Student: The target is a transcriptional repressor from a Parvularculaceae bacterium: MSSESKRVLEAAGVQPTRIRLALAEYLFDGVNKHVTVQQAFDILRGKRLQPSLASLYNTLNEFCRAGLIRKVSLDGGAAWFDTNMAPHYHLYHEDEGRLEDIDTDALKITGRPQLPKGATVRTIDVIIRVASR

The starting nanobody, numbered sequentially along its chain, is: QVQLQESGGGLVQAGDSLRLSCTTSGSSSLFLGAGWFRQAPGEEREFGASITVVGNTDYADSVKGRFTISRDNAKNTVYLQMNSLKAEDTAVYYCAAGERSYWPLGGPFDYWGQGTQVTVSS

Predicted starting complex, target first:
């Protein structure tokens, strides 16, 4: 397990320090998840590792730049990091503060915008916000 | 010099299953992305499936639910399990691999195999 995480980080060009290995073992355990910086901090604290929140945020952004995870932007909230790199959308449960993956087949988007010459679509992001009432 | 070698192609009947394998050599590093493409005679090469180094997958609509991509990082091998094969799945299947993971999945890929023929008779 730790040798797999080391190989993953090395393939991505990320130096496999103790903090990065522990984070990778949590993030890439075979279950897709969404994590905030605070949640990652709490997980690492349970492993007797306590990097600063700023250092951990920088590490998560490094994982994003390396293509291992992606950031999900929500208005007025903490940044979310998403281990699911496959095409998908999100349902945000406002009462719970929880993100849920939605298959792109669950929502039909029609229309095609004109793109600048030479441009390709990098991503389409959809967030559906729901509240219980 | 990175080389990709596909195997497992052949002639089968509709409804059968096949498992393709793609093994990389010439690099000790894992590839961040890998995928399978296919090309029927007279058609453009078509995306089939892709997988990241950490196991996230994507599929073309035409194969979703019937094909499964997987990888064994210890063996530097990527697999395509093809179930419920149809005549329209007849094509040359190409393995592809990339040193960078791009969002969304599906490429571009830096390395390509020579292809393996899959023929599905009705």
């Amino acid at each position: 397990m730790s040798s797999e995480s080391k190989r993953v980080l090395e393939a991505a060009g990320v130096q496999p320090t103790r903090i990065r290995l522990a984070l990778a073992e949590y993030l890439f355990d075979g279950v897709n998840k969404h994590v905030t910086v605070q949640q990652a901090f709490d997980i690492l604290r349970g492993k007797r590792l306590q990097p600063s929140l700023a250092s951990l945020y920088n590490t998560l952004n490094e994982f994003c730049r390396a293509g291992l995870i992606r950031k999900v932007s929500l208005d007025g909230g903490a940044a979310w990091f998403d281990t699911n790199m496959a095409p998908h959308y999100h349902l945000y449960h406002e009462d719970e503060g929880r993100l849920e993956d939605i298959d792109t087949d669950a929502l039909k988007i029609t229309g095609r915008p004109q793109l600048p010459k030479g441009a390709t679509v990098r991503t389409i992001d959809v967030i559906i916000r729901v509240a219980s009432r | 010099q990175v080389q990709l070698q596909e195997s497992g192609g052949g002639l089968v009947q509709a409804g059968d299953s096949l498992r393709l394998s793609c093994t990389t050599s010439g690099s000790s590093s894992l590839f961040l992305g890998a995928g399978w493409f296919r090309q029927a005679p007279g058609e453009e090469r078509e995306f089939g499936a892709s997988i990241t180094v950490v196991g996230n997958t994507d599929y073309a609509d035409s194969v979703k639910g019937r094909f499964t991509i997987s990888r064994d990082n210890a063996k530097n091998t990527v697999y395509l399990q093809m179930n419920s094969l149809k005549a329209e799945d007849t094509a040359v299947y190409y393995c592809a691999a990339g040193e960078r993971s791009y969002w969304p999945l599906g490429g571009p890929f830096d390395y390509w195999g020579q292809g393996t023929q899959v023929t599905v008779s009705s």

Tutor: Every structure and outcome here comes from computational prediction, not from an assay.

Student: The binder's V53, in CDR2, rests against the target's V8. V53F would impair recognition of the target. True?

Tutor: True, predicted recognition is severely impaired, and the parent stays. The variant has no reliable placement on the target. V8 lies in a helix, which may leave too little room for an aromatic ring.

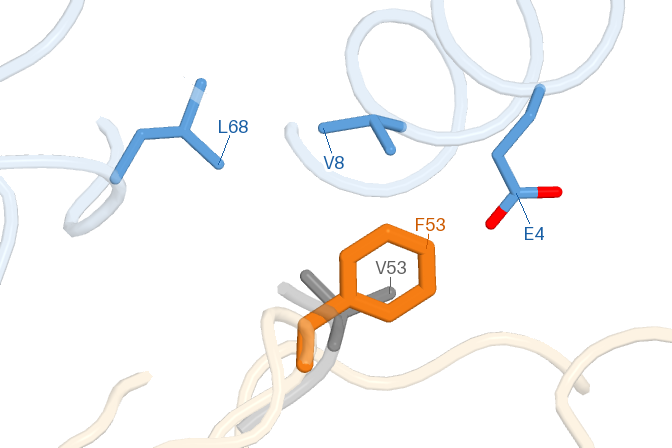
V53F beside the target's E4, V8 and L68, with the old side chain gray, the new one orange and target residues blue. In every panel, a dashed line is a polar contact in that particular model; the text goes by what most predictions agree on, which may be fewer bonds.

Student: Next door, V54 touches the target's V8 and F28. Would you expect V54T to loosen the binder's hold?

Tutor: No, the modelled hold tightens, and this becomes the parent. T54 keeps F28 but leaves V8, while the binder's W103 and L105 stop packing against the target's T123 and M85, respectively. Threonine has valine's shape with a hydroxyl, which may suit a partly exposed spot.

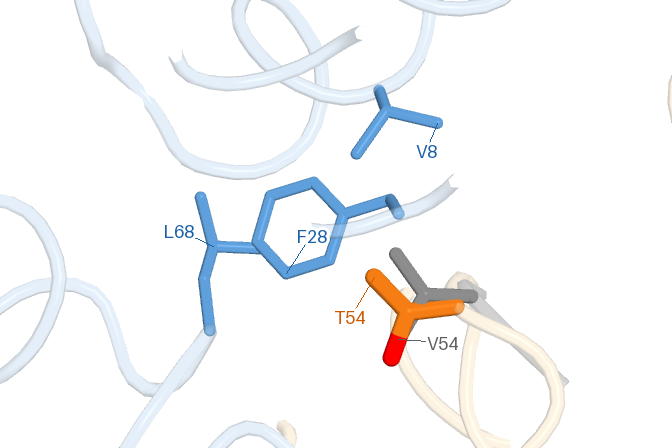
V54T with the target's V8, F28 and L68.

Student: N56 in CDR2 hydrogen-bonds to the target's N32 and M85 backbone, and lies against N84 and M85. Which direction does affinity move with N56S?

Tutor: Predicted affinity stays about level, so the parent keeps N56. Serine loses N32 and N84 but retains both the packing and the backbone bond at M85, suggesting that these matter most.

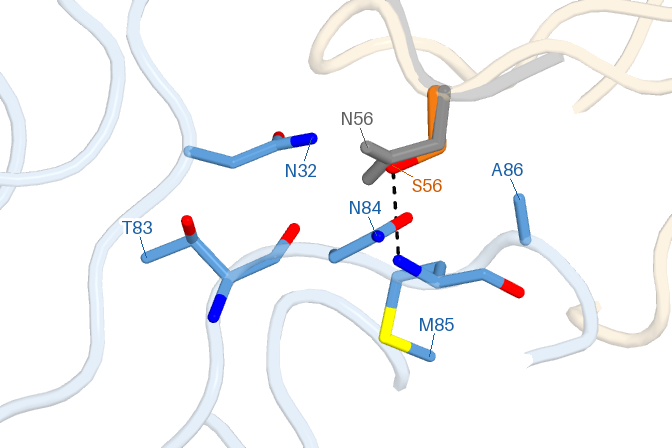
N56S with the target's N32, N84 and M85.

Student: In CDR3, S101 grazes the target's A66 and G67, and W103 grazes its M85. Would S101L/W103D be a gain or a loss for binding?

Tutor: A large predicted loss. The binder shifts, with L101 just reaching the target's M85 and D103 its R122. Some packing is gained elsewhere, but the binder's N73 and N76 lose their hydrogen bonds to the target's R7. Neither mutation can be blamed alone.

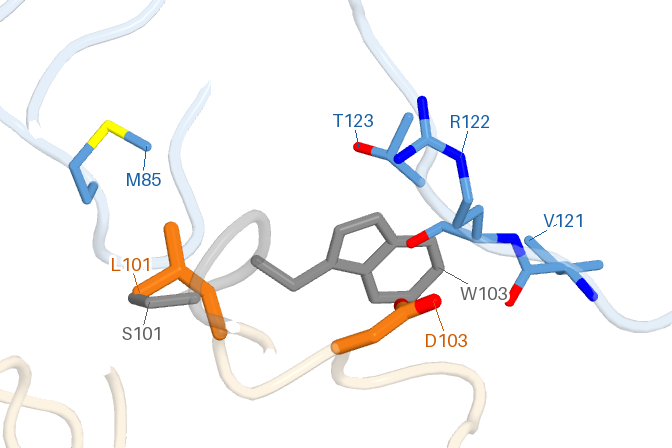
S101L/W103D near the target's M85 and R122, with the old binder laid onto the new pose.

Student: L32 in CDR1 sits against the target's A11 and A12. L32F would impair recognition. True?

Tutor: True, computed recognition suffers greatly. F32 keeps A12 but trades A11 for the target's G67. The binder's N56 gains a bond to the target's T83 backbone, while its N76 loses the target's R7. The ring may fit poorly against these helical alanines.

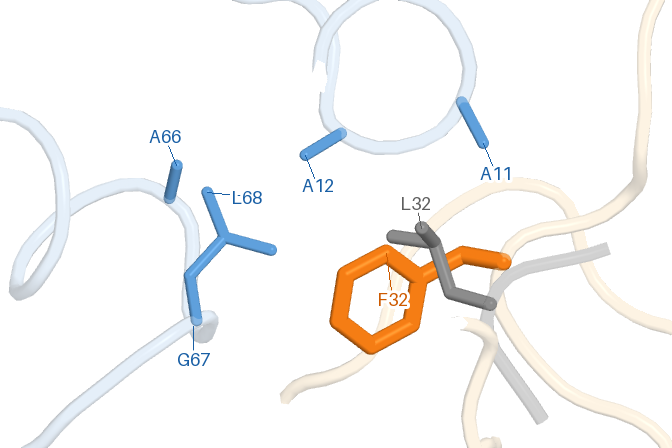
L32F with the target's A11, A12 and G67.

Student: The binder's V53 still meets the target's V8, and its S101 skims the target's A66 and G67. Would you expect V53W/S101H to loosen the hold?

Tutor: Yes, the predicted hold loosens sharply, and no trustworthy pose emerges. Crowding at 53 would agree with V53F, although the histidine may contribute too.

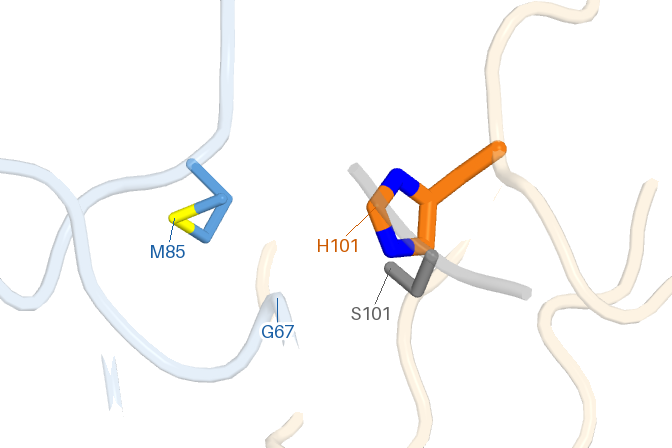
S101H near the target's G67 and M85, with the variant laid onto the earlier design's pose.

Student: D58 in CDR2 lies against the target's P87, while G106 in CDR3 has no lasting contact. Which way does affinity move with D58L/G106E?

Tutor: Upward, in the prediction, and both mutations carry forward. L58 still meets P87, and E106 finds no consistent partner. Leucine plausibly suits proline's nonpolar ring better than a carboxylate does, but the two effects are not separated.

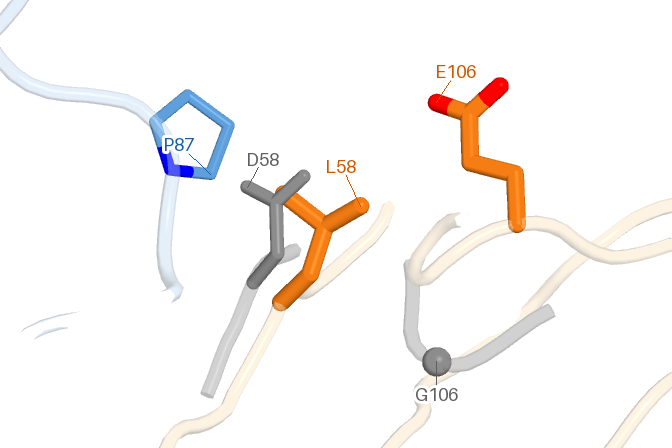
D58L/G106E with the target's P87.

Student: S28 in CDR1 hydrogen-bonds through its backbone to the target's R7. Would S28K be a gain or a loss?

Tutor: A predicted gain, giving a new parent. K28 bonds to the backbone of the target's A11, and the binder's L30 now touches A11 too. These contacts seem to outweigh the loss of the bonds from the binder's N73 and N76 to R7.

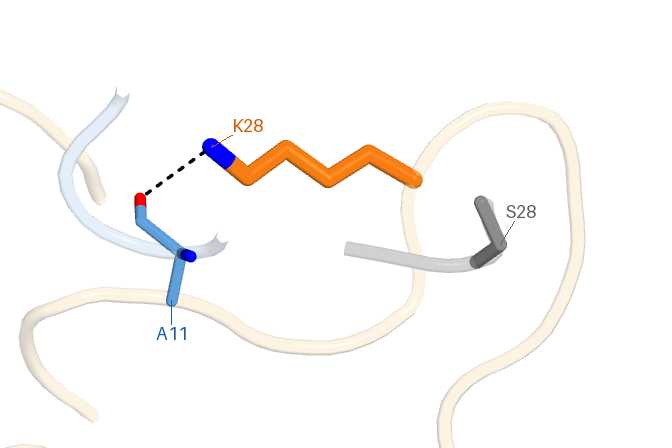
S28K by the target's A11, with the old binder laid onto the new pose.

Student: So the binder's L30 touches the target's R7 and A11, while its N56 engages the target's N32, N84 and M85. L30K/N56T would impair recognition. True?

Tutor: True, modelled recognition is far poorer, with no dependable pose to inspect. Lysine could be repelled by R7, or branched threonine could fit badly by M85, but both are conjecture.

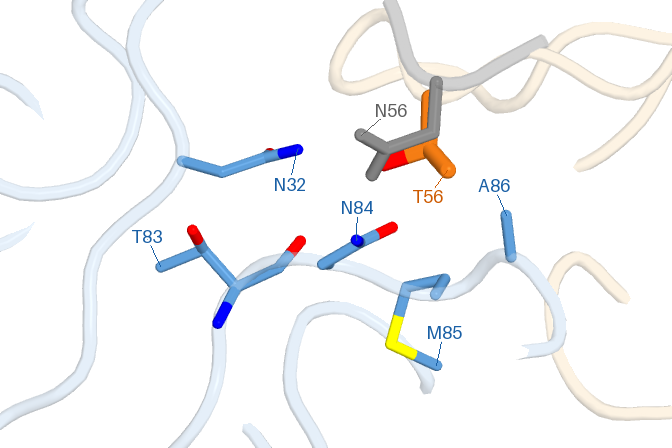
N56T with the target's N32, N84 and M85.

Student: In this parent, the binder's L32 packs only against the target's A12. Would you expect L32F to loosen the hold here?

Tutor: Yes, it is predicted to loosen. F32 reaches the target's A12, G67 and L68, and the binder's V53 picks up the target's A11. The added contacts don't explain the decline, but both parents prefer leucine.

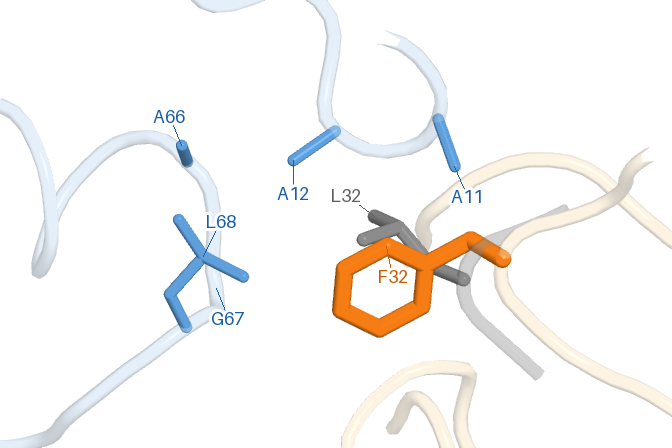
L32F with the target's A12, G67 and L68.

Student: The binder's K28 bonds to the target's A11 backbone, and L105 in CDR3 touches the target's A86. Where does affinity go with K28W/L105F?

Tutor: Steeply downward, as computed. W28 lies against the target's R7, and F105 spreads over its M85, A86 and P87. However, the lysine's bond disappears, the binder's L30 leaves R7 and A11, and its D61 nears the target's like-charged D105. Those costs probably exceed what the rings add.

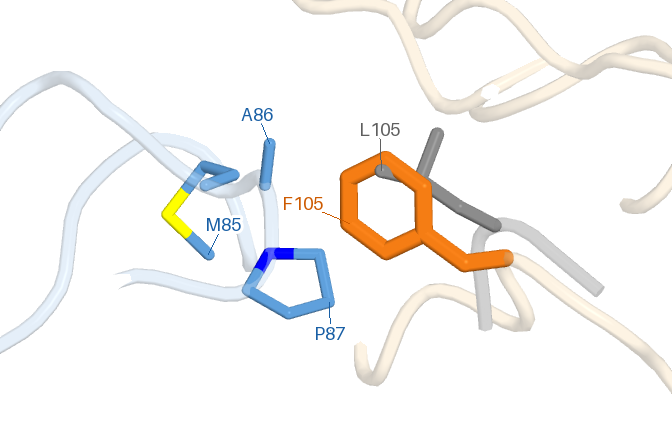
L105F with the target's M85, A86 and P87.

Student: The binder's W103 now only brushes the target's R70. Would W103F be a gain or a loss?

Tutor: Neither one; predicted binding is about the same, and the parent stays. F103 settles against the target's R122 without evident benefit, so the particular ring here seems to matter little.

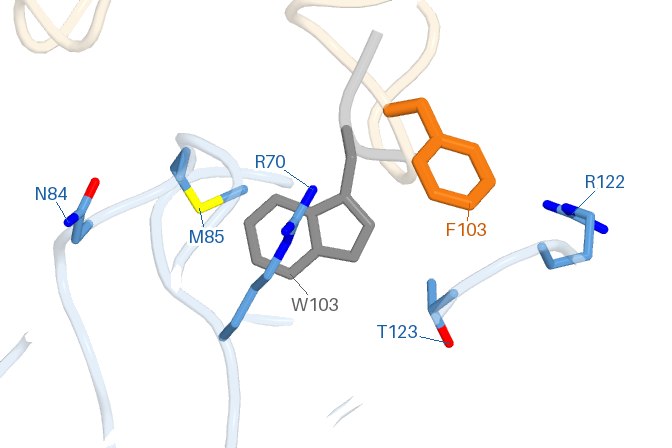
W103F with the target's R70 and R122.

Student: Take the binder's V53, on the target's V8, together with that same W103, brushing R70. V53I/W103S would impair recognition. True?

Tutor: Not true; predicted recognition improves, and this variant becomes the parent. I53 stays on V8, S103 makes no persistent contact, and the binder's P104 now meets the target's M85. Isoleucine may fill its space better, or removing tryptophan may let CDR3 settle; the pair shares the credit.

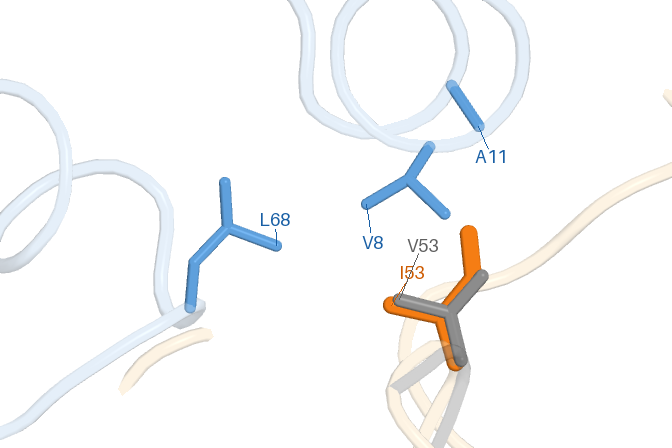
V53I with the target's V8, A11 and L68.

Student: The binder's T54 rests on the target's F28, and its P104 on the target's M85. Would you expect T54M/P104I to loosen the hold?

Tutor: Yes, the modelled hold is much looser. M54 reaches the target's F28 and L68, but I104 has no stable contact, and the binder's S101 loses a bond to the target's R65 backbone. Hydrogen bonds gained elsewhere don't compensate. Proline may have been shaping CDR3, or methionine may be too long.

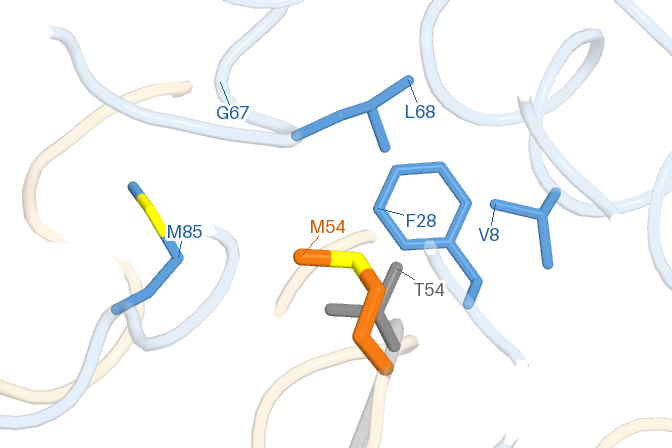
T54M with the target's F28, L68 and M85.

Student: The binder's N56 still bonds to the target's N32 and M85 backbone and touches N84 and M85. Which direction does affinity move with N56G?

Tutor: Far downward, by prediction. G56 keeps none of those contacts reliably, and the binder's P104 also leaves M85. Since serine is tolerated in an earlier parent, this position probably needs a small hydrogen-bonding side chain. Glycine may also make the loop too flexible.

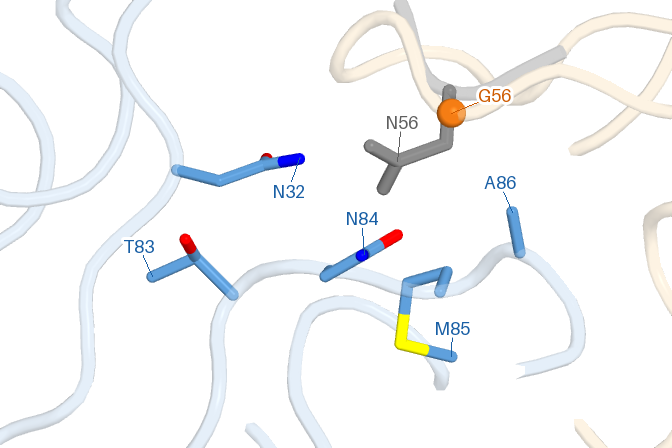
N56G with the target's N32, N84 and M85.

Student: The binder's L58 and L105 contact the target's P87 and A86, respectively. Would L58W/L105P be a gain or a loss?

Tutor: Neither, as modelled, so both leucines stay. W58 and P105 each meet P87, while the binder's S101 loses the target's R65 and its P104 loses the target's M85. Packing around P87 may roughly offset those losses.

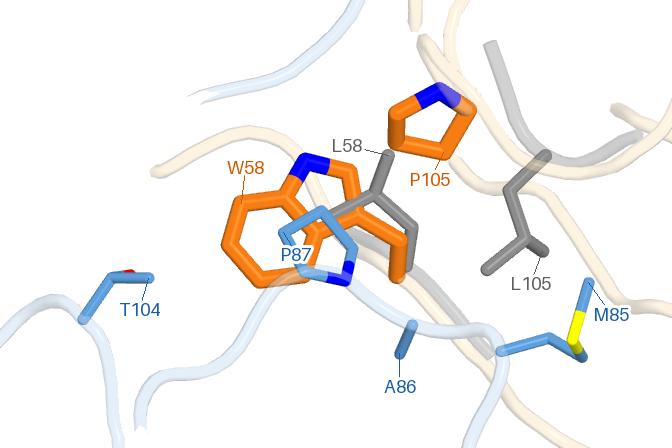
L58W/L105P with the target's M85, A86 and P87.

Student: The binder's L30 lies against the target's R7 and A11. L30M would impair recognition. True?

Tutor: True, recognition is predicted to weaken. M30 touches the same residues, so the contacts offer no explanation. Perhaps the more flexible methionine costs more to hold in place.

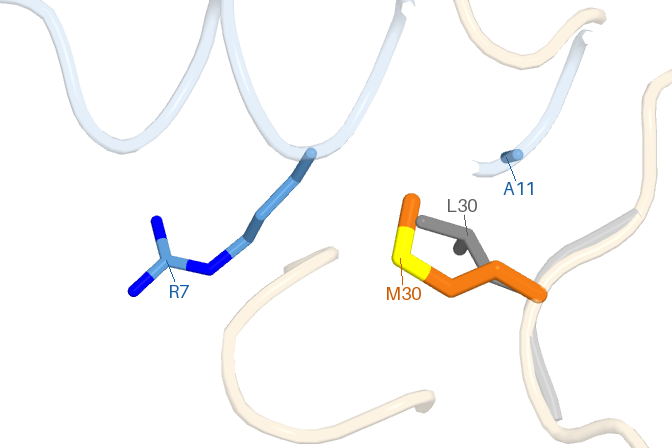
L30M with the target's R7 and A11.

Student: Which design is best overall?

Tutor: The one carrying S28K/V53I/T54/L58, W103S and G106E, or written in full against the start, S28K/V53I/V54T/D58L/W103S/G106E. It is predicted to bind far better than the starting nanobody, with a confidently modelled interface: QVQLQESGGGLVQAGDSLRLSCTTSGSKSLFLGAGWFRQAPGEEREFGASITITGNTLYADSVKGRFTISRDNAKNTVYLQMNSLKAEDTAVYYCAAGERSYSPLEGPFDYWGQGTQVTVSS

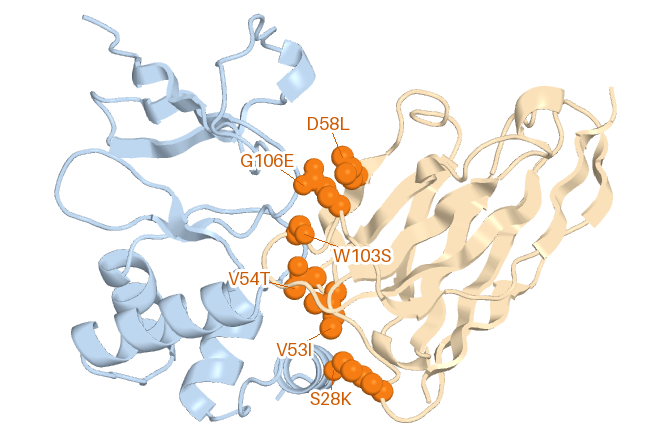
The whole final complex, with the target pale blue, the binder pale orange and side chains that differ from the start as orange spheres.

Student: What does this target want from a binder?

Tutor: Along the target's helix from R7 to A12, the predictions favor branched aliphatic side chains: the binder's L30, L32 and isoleucine or valine at 53. They also favor a lysine at 28 bonding to that helix's backbone, and a compact threonine at 54 against the target's F28.

At the target's loop from N84 to P87, they favor asparagine or serine at binder position 56, bonding to the M85 backbone, with nonpolar packing nearby from the binder's L58, P104 and L105. Position 103 needs no aromatic ring.

They disfavor aromatics at 32 and 53, methionine at 30 and glycine at 56. S101L/W103D, L30K/N56T, K28W/L105F and T54M/P104I are also combinations to avoid, though the blame within each is unresolved. Side chains that fit are favored over larger ones that merely touch more of the target.